The target was a Fic-like (filamentation induced by cAMP) C-terminal domain-containing protein from Methanofollis.

Target sequence: MYLAEPLTIDAARGATEQVTEQVTEQVRRFLLCLTSGPLGRQEAMHCPGLSHRPTFLYDYLQPAIRAGFAGMTRPDAPTSPTQKYRLTAKGRAVIAAEGEK

Starting minibinder: ESSKERIRKLRKRLVRRLRDFLRRNGRDPSEEKLEEIVDALFFFAKRSGNVEDIVFWAFIYAAEVLEDDDDDEEDDEEFRSFLKSLVREILNQ

Co-folded model of the target and the binder:
Amino acid sequence: MYLAEPLTIDAARGATEQVTEQVTEQVRRFLLCLTSGPLGRQEAMHCPGLSHRPTFLYDYLQPAIRAGFAGMTRPDAPTSPTQKYRLTAKGRAVIAAEGEK
Amino acid sequence: ESSKERIRKLRKRLVRRLRDFLRRNGRDPSEEKLEEIVDALFFFAKRSGNVEDIVFWAFIYAAEVLEDDDDDEEDDEEFRSFLKSLVREILNQ
């Protein structure tokens, strides 16, 4: 267990943990909505089919932002009525990886 | 006292505190809006123990419910601090 397992485990975990940023089905559905460009507050919630604002904010938007897949166009003014949410390069990459067979 | 009764009393107290805070700041939203904001605090707290994350999203949600487009940074900081005090009460239950 001692020394050999850390090296073997680390190599396998390294590959697996690179995939740990794999999106949930919910977050993926939201990110796909952003592929055509930034979306405003209501469109960002409605495109993935939601109507309950706290659920969208905490279960869809927050994890997408924390993972770096999405970002605010106005990060300095998070409550701005002109706020939009955009797909990042990392978010585009993760969607492309999930969409391949 | 049961957990449900304790939470019900806390919820009522937090709605009252929110109403009083907003009235001191020149706002008088409907009871429904106050309840929506407080219920969102409980909703977020069920999903996270991270006070800063809860306050960040609660502040965004509250601004949307109140239709607040004022970008005054000092008023925002005061409101965020107030929301933080409410969140702390919820998490300490």

Every structure and effect described here came from a model that predicts and rates interfaces, and none was measured.

The first candidate, F43V/F44L, changed two rings on the binder's second helix. Phe43 had rested against the target's His52, Pro54 and Thr55, and Phe44 against its Pro54 and Tyr58. The pair was predicted to be strongly deleterious. The model could no longer place the binder reliably, perhaps because the smaller side chains covered too little of this patch.

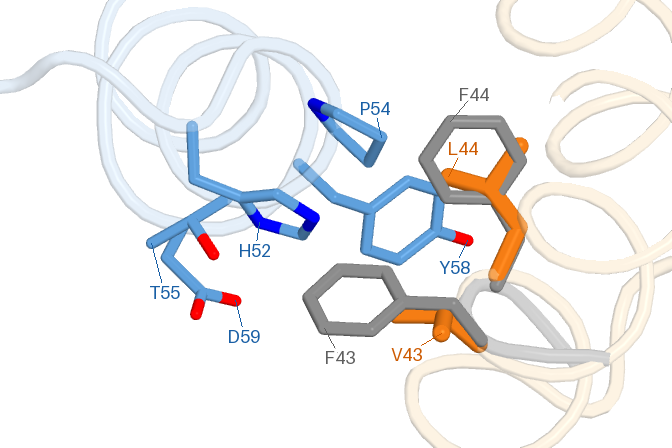
F43V/F44L laid onto the earlier pose near target His52, Pro54, Thr55 and Tyr58, with old side chains gray, new ones orange and target residues blue. The close-ups each come from a single predicted structure, whose polar contacts are dashed; some don't hold up in repeat predictions, and the text doesn't count them.

I60M/E64Q/D69N altered the binder's Ile60, which touched target Pro78, its Glu64, which lay against Arg41 and formed a salt bridge with Arg53, and its Asp69, which met Pro81. It scored far below the starting design. Met60 additionally reached target Met72 and Asn69 stayed on Pro81, but Gln64 offered Arg53 only a hydrogen bond. Losing a negative charge beside two arginines was a plausible cost.

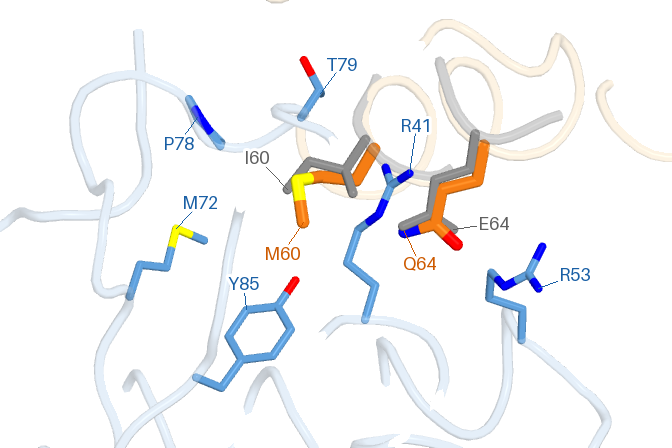
E64Q and I60M with target Arg41, Arg53, Met72 and Pro78.

In S3R/F44M/F59W, binder Ser3 had no consistent partner, Phe44 lay on target Pro54 and Tyr58, and Phe59 lay on Thr79. The combination was computed to be favorable and became the best design so far. Arg3 stayed off the target, Met44 kept both contacts, and Trp59 spanned Pro78 as well as Thr79. Binder Ala40 also settled onto target Pro54. The broader ring may have covered the target's loop better, though no swap was tested alone.

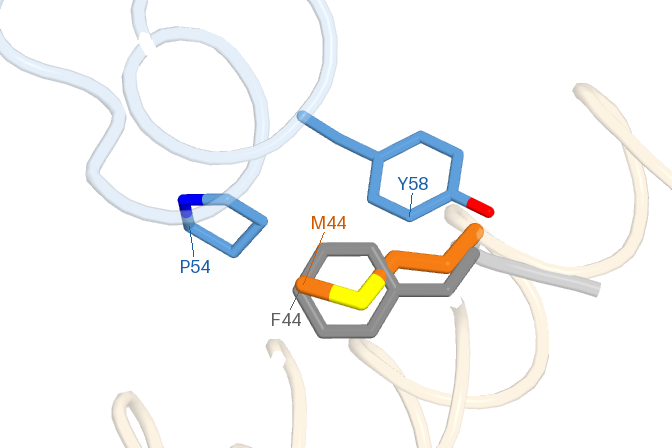
F44M beside target Pro54 and Tyr58.

D53K/I54T/Y61F involved the binder's third helix, where Asp53 paired with target Arg66, Ile54 grazed Tyr58, and Tyr61 leaned on Arg53, Pro54 and Leu57. The predicted effect was severely deleterious. Lys53 put a positive charge near Arg66, probably turning attraction into repulsion. Thr54 made no lasting contact, while Phe61 kept the tyrosine's neighbors.

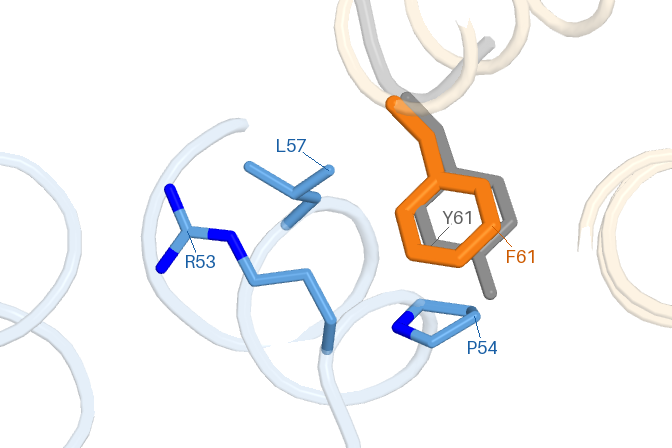
Y61F with target Arg53, Pro54 and Leu57.

Next came S48D/E64D/D71N. Binder Ser48 hydrogen-bonded to target Tyr58, Glu64 by now bridged both Arg41 and Arg53, and Asp71 brushed Thr79. This candidate scored below the best design so far. Asp48 kept the hydrogen bond and Asp64 both salt bridges, although its packing shifted from Arg41 to Arg53, and Asn71 left the target. With so much preserved, the contacts gave no clear explanation.

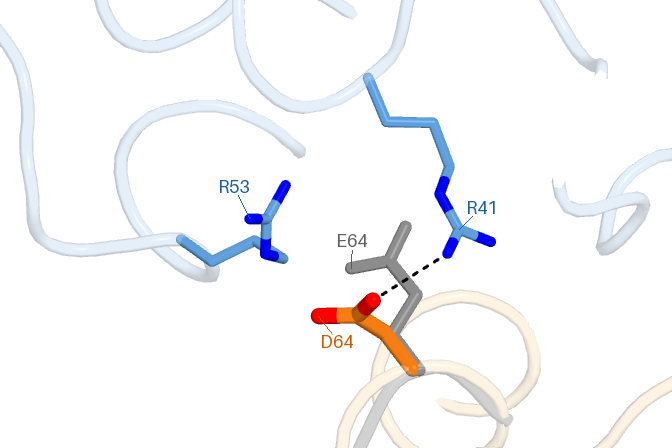
E64D with target Arg41 and Arg53.

S48V/I54W/Y61F replaced two binder residues at target Tyr58, the hydrogen-bonding Ser48 and the peripheral Ile54, along with Tyr61 on Arg53, Pro54 and Leu57. It was computed to be highly unfavorable. Val48 had no hydroxyl to offer Tyr58, Trp54 still only skimmed that ring, and Phe61 packed as before. Binder Glu64 lost its bridge to target Arg41, so weakened polar contacts may have been responsible.

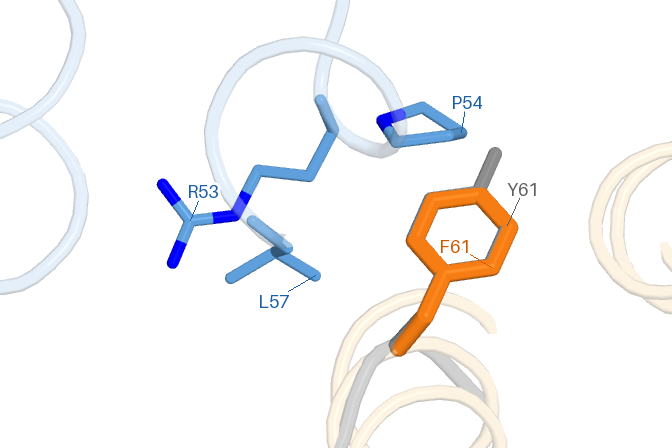
Y61F near target Arg53, Pro54 and Leu57, with the old binder laid onto the new pose.

N50D/D69G changed two binder loop residues: Asn50, at the fringe of target Tyr58, and Asp69, which no longer had a regular partner. The pair was predicted to be beneficial and was carried forward in the best design so far. Asp50 lightly touched target Arg66, and Gly69 grazed Thr79 and Pro81. Binder Asp53 gained hydrogen bonds to target Tyr58 and Gln62, while Trp57 lost its bond to Gln62 and Met44 left Pro54. An acid near Arg66 and a more flexible loop could each have helped the binder settle.

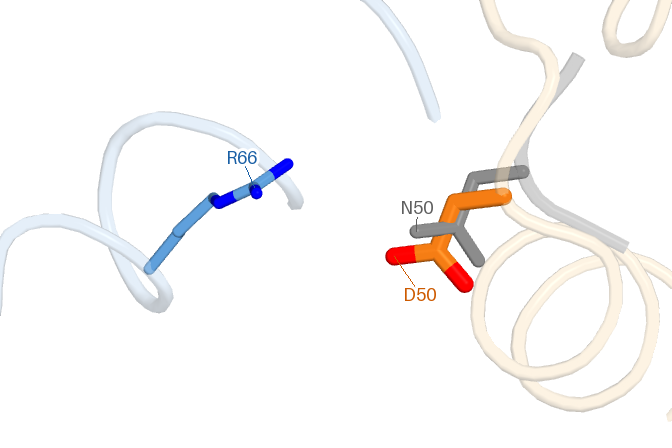
N50D near target Arg66.

M44G/R47Y/E74D replaced binder Met44 and Arg47, both against target Tyr58, with Arg47 also salt-bridged to Asp59. The third residue, Glu74, touched target Ala77 and hydrogen-bonded to Asp76 and Thr79. The result was unfavorable in the model. Gly44 hardly reached Tyr58, Tyr47 met Asp59 without a charge to pair with it, and Asp74 lost hold of the target. Binder Ser48 and Asp53 also lost their bonds to Tyr58, suggesting a disrupted fit around that ring.

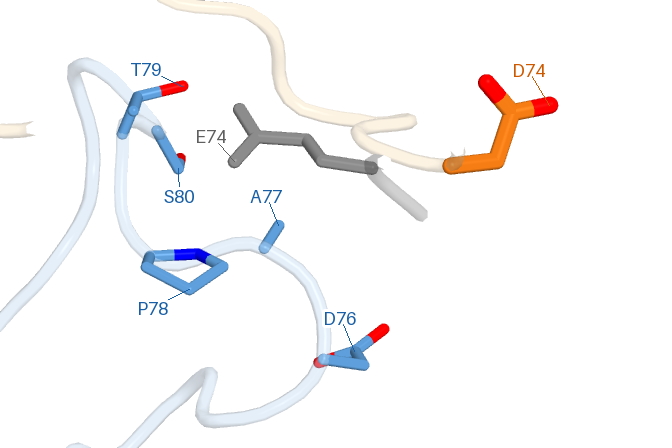
E74D beside the target loop from Asp76 to Ser80.

F43W/I60F/Y61F addressed binder Phe43 on target His52, Pro54 and Thr55, Ile60 on Pro78, and Tyr61 on Arg53, Pro54 and Leu57. It scored well below the best design so far, by a large margin. Trp43 added target Tyr58, Phe60 added Leu57, Met72 and Tyr85, and Phe61 kept its partners. Yet binder Ala40 left target Pro54 and Ser48 lost its bond to Tyr58. The extra bulk may have displaced neighboring contacts, but Y61F, present in two earlier steep declines, was also suspect.

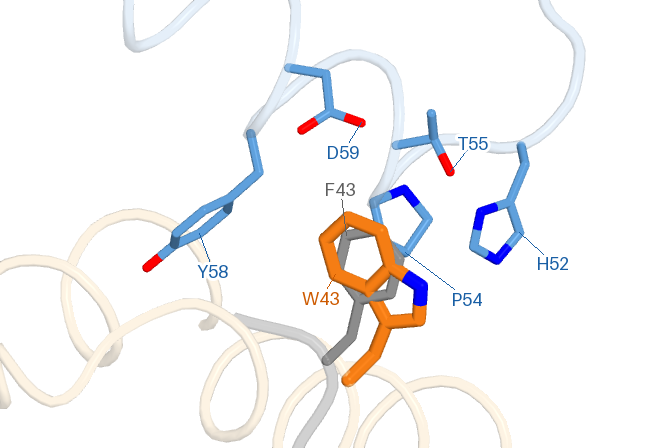
F43W with target His52, Pro54, Thr55 and Tyr58.

S48Y/I60Y/G69Y put tyrosines in place of binder Ser48, bonded to target Tyr58, Ile60, on Pro78, and Gly69, close to Thr79 and Pro81. The prediction was deleterious. Tyr60 hydrogen-bonded to target Arg41 and Tyr85, and Tyr69 lay against Arg41 and Pro81. However, Tyr48 lost contact, and binder Asp53 came away from target Tyr58. Gains on one side apparently did not repay losses on the other.

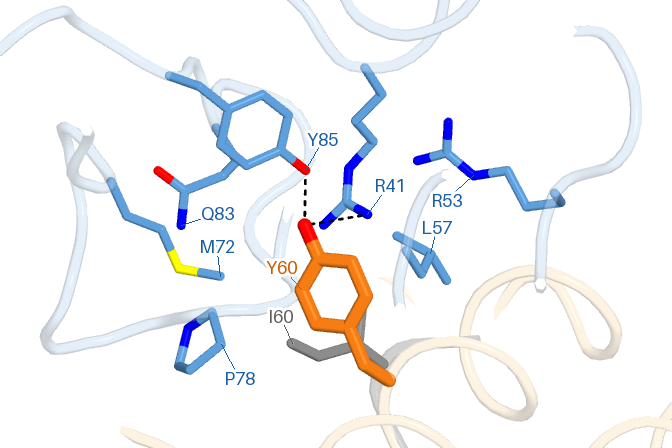
I60Y among target Arg41, Leu57, Met72, Pro78 and Tyr85.

In M44V/D70I, binder Met44 had lain on target Tyr58, while Asp70 skirted Ala77, Thr79, Ser80 and Pro81. The swaps were computed to be very unfavorable. Val44 still met Tyr58, but binder Ser48 no longer did, and Ile70 found no partner. A short, branched valine may have fitted the helix poorly, and isoleucine may have been ill suited to an acidic loop.

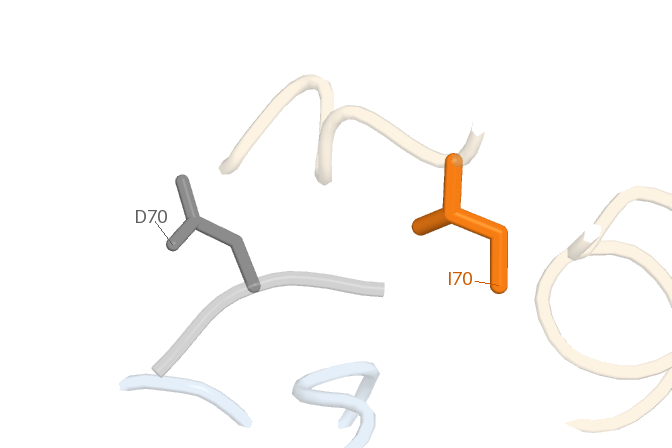
D70I with the old binder laid onto the new pose and no target residue close enough to draw.

M44L/F56I/G69L changed binder Met44 on target Tyr58, Phe56 on Met72 and Pro78, and Gly69 at the edge of Thr79 and Pro81. This candidate scored far lower than the best design so far. Leu44 stayed on Tyr58, Leu69 made no stable contact, and Ile56 gave up both partners, merely brushing target Tyr2. The methionine and proline probably suited a broad aromatic face better.

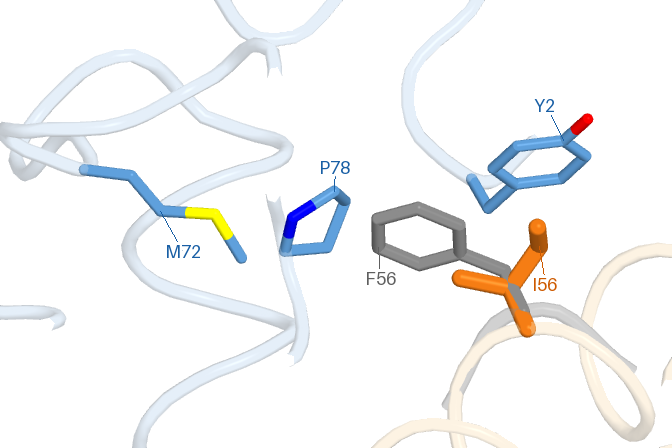
F56I with target Tyr2, Met72 and Pro78.

S48Y/I54V/A63E altered binder Ser48, bonded to target Tyr58, Ile54, just within reach of that ring, and Ala63, against Thr79. It was predicted to be deleterious. Val54 packed against Tyr58 and Glu63 kept Thr79, but Tyr48 only grazed Tyr58 and binder Asp53 lost its bond there. Again, a large residue at position 48 seemed to disturb the hydrogen bonding.

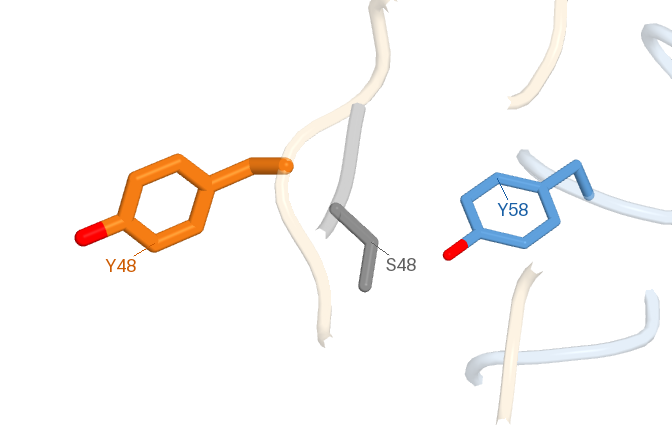
S48Y beside target Tyr58.

With I54L/D72L/E74F, the binder exchanged Ile54, marginal to target Tyr58, Asp72, marginal to Asp76 and Ala77, and Glu74, bonded to Asp76 and Thr79. The computed effect was unfavorable. Leu54 rested on Tyr58, but Leu72 and Phe74 both missed the target, and binder Asp71 lost its backbone bond to target Arg74. Oily side chains may have suited this polar loop poorly.

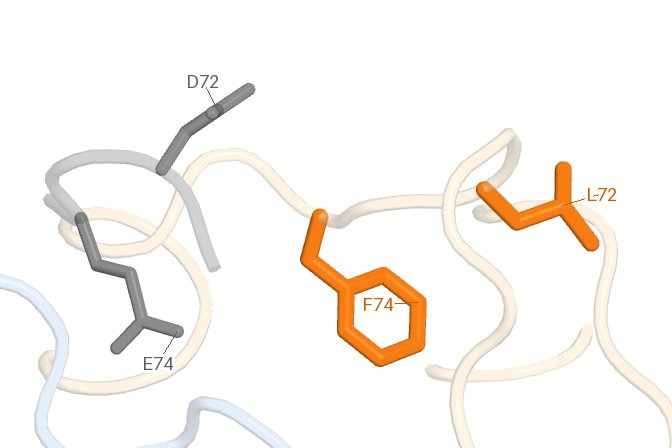
E74F and D72L with the old binder laid onto the new pose and no target residue near enough to show.

R47K/Y61T replaced binder Arg47, on target Tyr58 and Asp59, and Tyr61, on Arg53, Pro54 and Leu57. The model predicted a strongly deleterious effect. Lys47 preserved the salt bridge to Asp59, whereas Thr61 reached only Arg53. Uncovering the nonpolar Pro54 and Leu57 was a likely cost, although the lysine could have contributed.

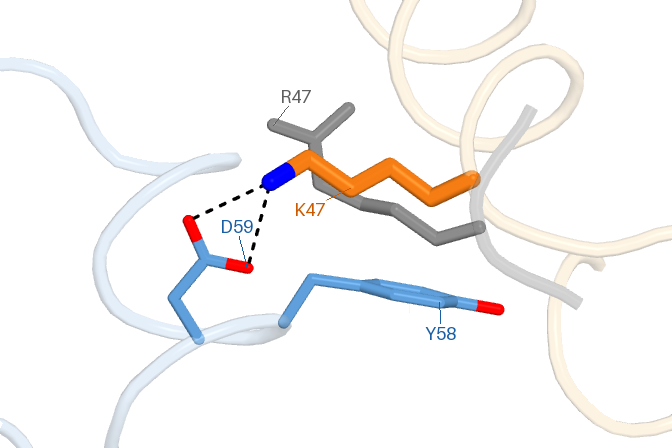
R47K with target Tyr58 and Asp59.

R47K/S48M/D70F changed binder Arg47, paired with target Asp59, Ser48, bonded to Tyr58, and Asp70, loosely beside Ala77, Thr79, Ser80 and Pro81. It scored far beneath the best design so far. This time Lys47 formed no salt bridge and made a backbone hydrogen bond with Tyr58. Met48 touched that ring without bonding to it, and Phe70 had no partner. Packing seemed a poor substitute for the lost polar contacts.

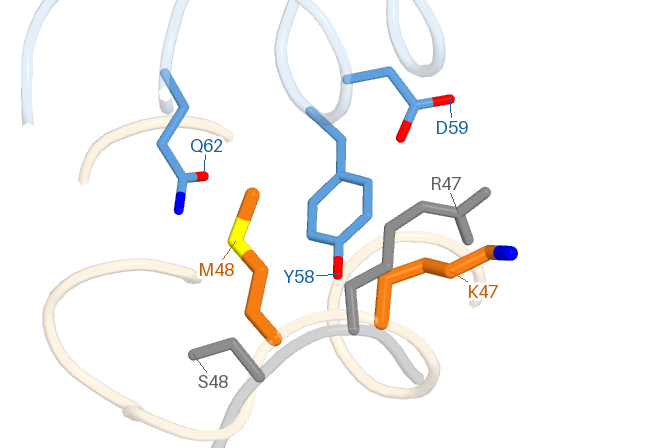
R47K and S48M with target Tyr58, Asp59 and Gln62.

In F43Y/D71A/E74D, binder Phe43 had covered target His52, Pro54 and Thr55. Asp71 had hydrogen-bonded to target Arg74, Ser80 and Thr82, and Glu74 to Asp76 and Thr79. The candidate was predicted to be neutral and was not adopted. Tyr43 kept the packing and added hydrogen bonds to Thr55 and Asp59, while Ala71 and Asp74 lost contact. Either the new hydroxyl offset those losses, or the loop's bonds mattered little.

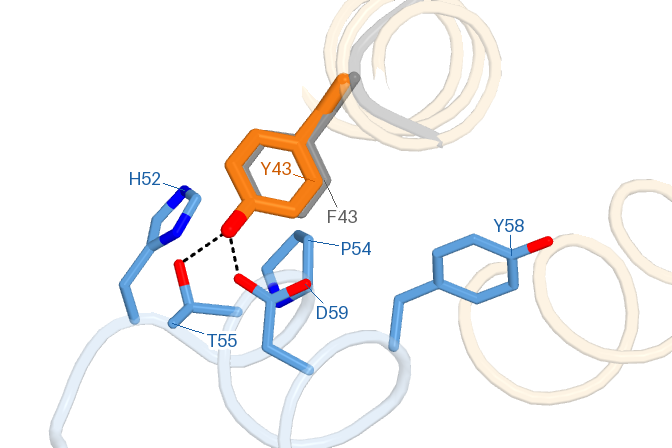
F43Y with target His52, Pro54, Thr55 and Asp59.

E64L/D71E swapped binder Glu64, bridging target Arg41 and Arg53, and Asp71, bonded to Arg74, Ser80 and Thr82. It was computed to be severely unfavorable. Leu64 touched target Arg41 and Phe56 but could form no salt bridge, and Glu71 only brushed Pro81. Since Asp71 had just been replaced in a neutral candidate, the missing charge at position 64 was the likelier cause.

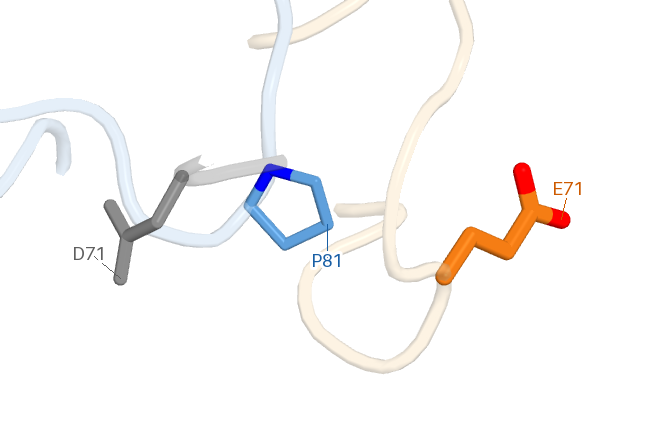
D71E near target Pro81, with the old binder laid onto the new pose.

E73S/E74H changed binder Glu73, which skimmed target Asp76, and Glu74, which lay along Ala77 and bonded to Asp76 and Thr79. It scored about level with the best design so far, which was retained. Ser73 hydrogen-bonded to the backbone of Asp76, while His74 kept only a faint contact with that residue. Glu74's bonds again appeared replaceable.

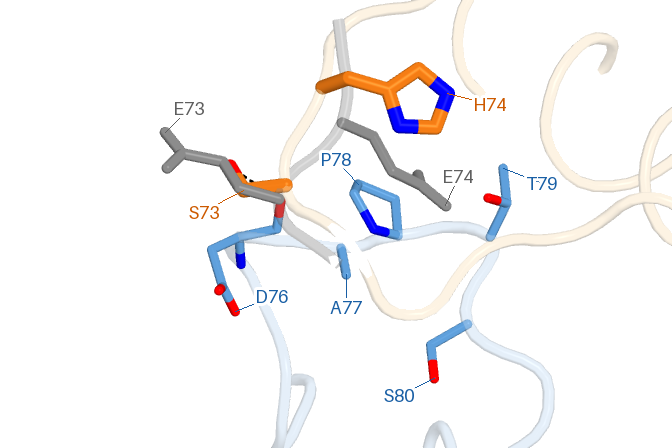
E73S and E74H beside the target loop from Asp76 to Ser80.

The best design overall combined S3R/F44M/F59W with N50D/D69G. It scored far above the starting design, with a confidently predicted interface.

Final sequence: ESRKERIRKLRKRLVRRLRDFLRRNGRDPSEEKLEEIVDALFFMAKRSGDVEDIVFWAWIYAAEVLEDGDDDEEDDEEFRSFLKSLVREILNQ

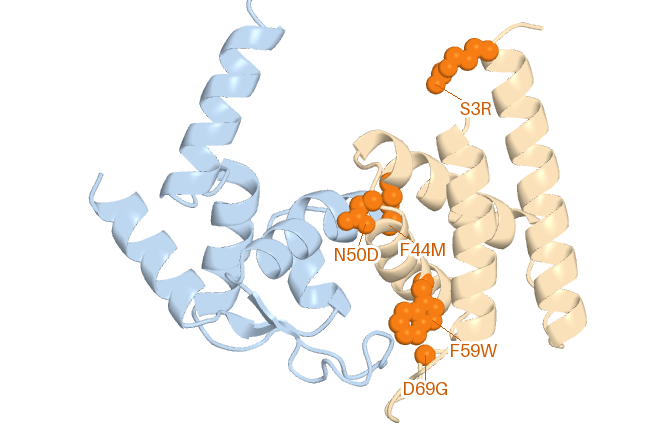
The final complex, with the target pale blue, the binder pale orange and the side chains changed from the start as orange spheres.

Because the swaps came in groups, the lessons for single positions remained inferences. The predictions favored nonpolar cover over the target's Pro54, Leu57 and Tyr58, supplied by binder Ala40, phenylalanine or possibly tyrosine at 43, Met44, Tyr61 and the unvaried Trp57. Against the target's Met72, Pro78 and Thr79, they favored Phe56, Trp59, Ile60 and Ala63. Around this core, they favored matched polar partners: binder Arg47 for target Asp59, a small Ser48 for Tyr58, Asp53 for Tyr58 and Gln62, Asp50 near Arg66, and Glu64 for Arg41 and Arg53.

The predictions went against candidates that removed the charge at binder position 64, placed a positive charge near target Arg66, took the ring from 43 or 56, enlarged 48 or 60, or replaced Tyr61, even with phenylalanine. The binder's acidic loop did best with glycine at 69 and tolerated some small or polar replacements at 71, 73 and 74, but every candidate that put a large hydrophobic side chain in it scored lower.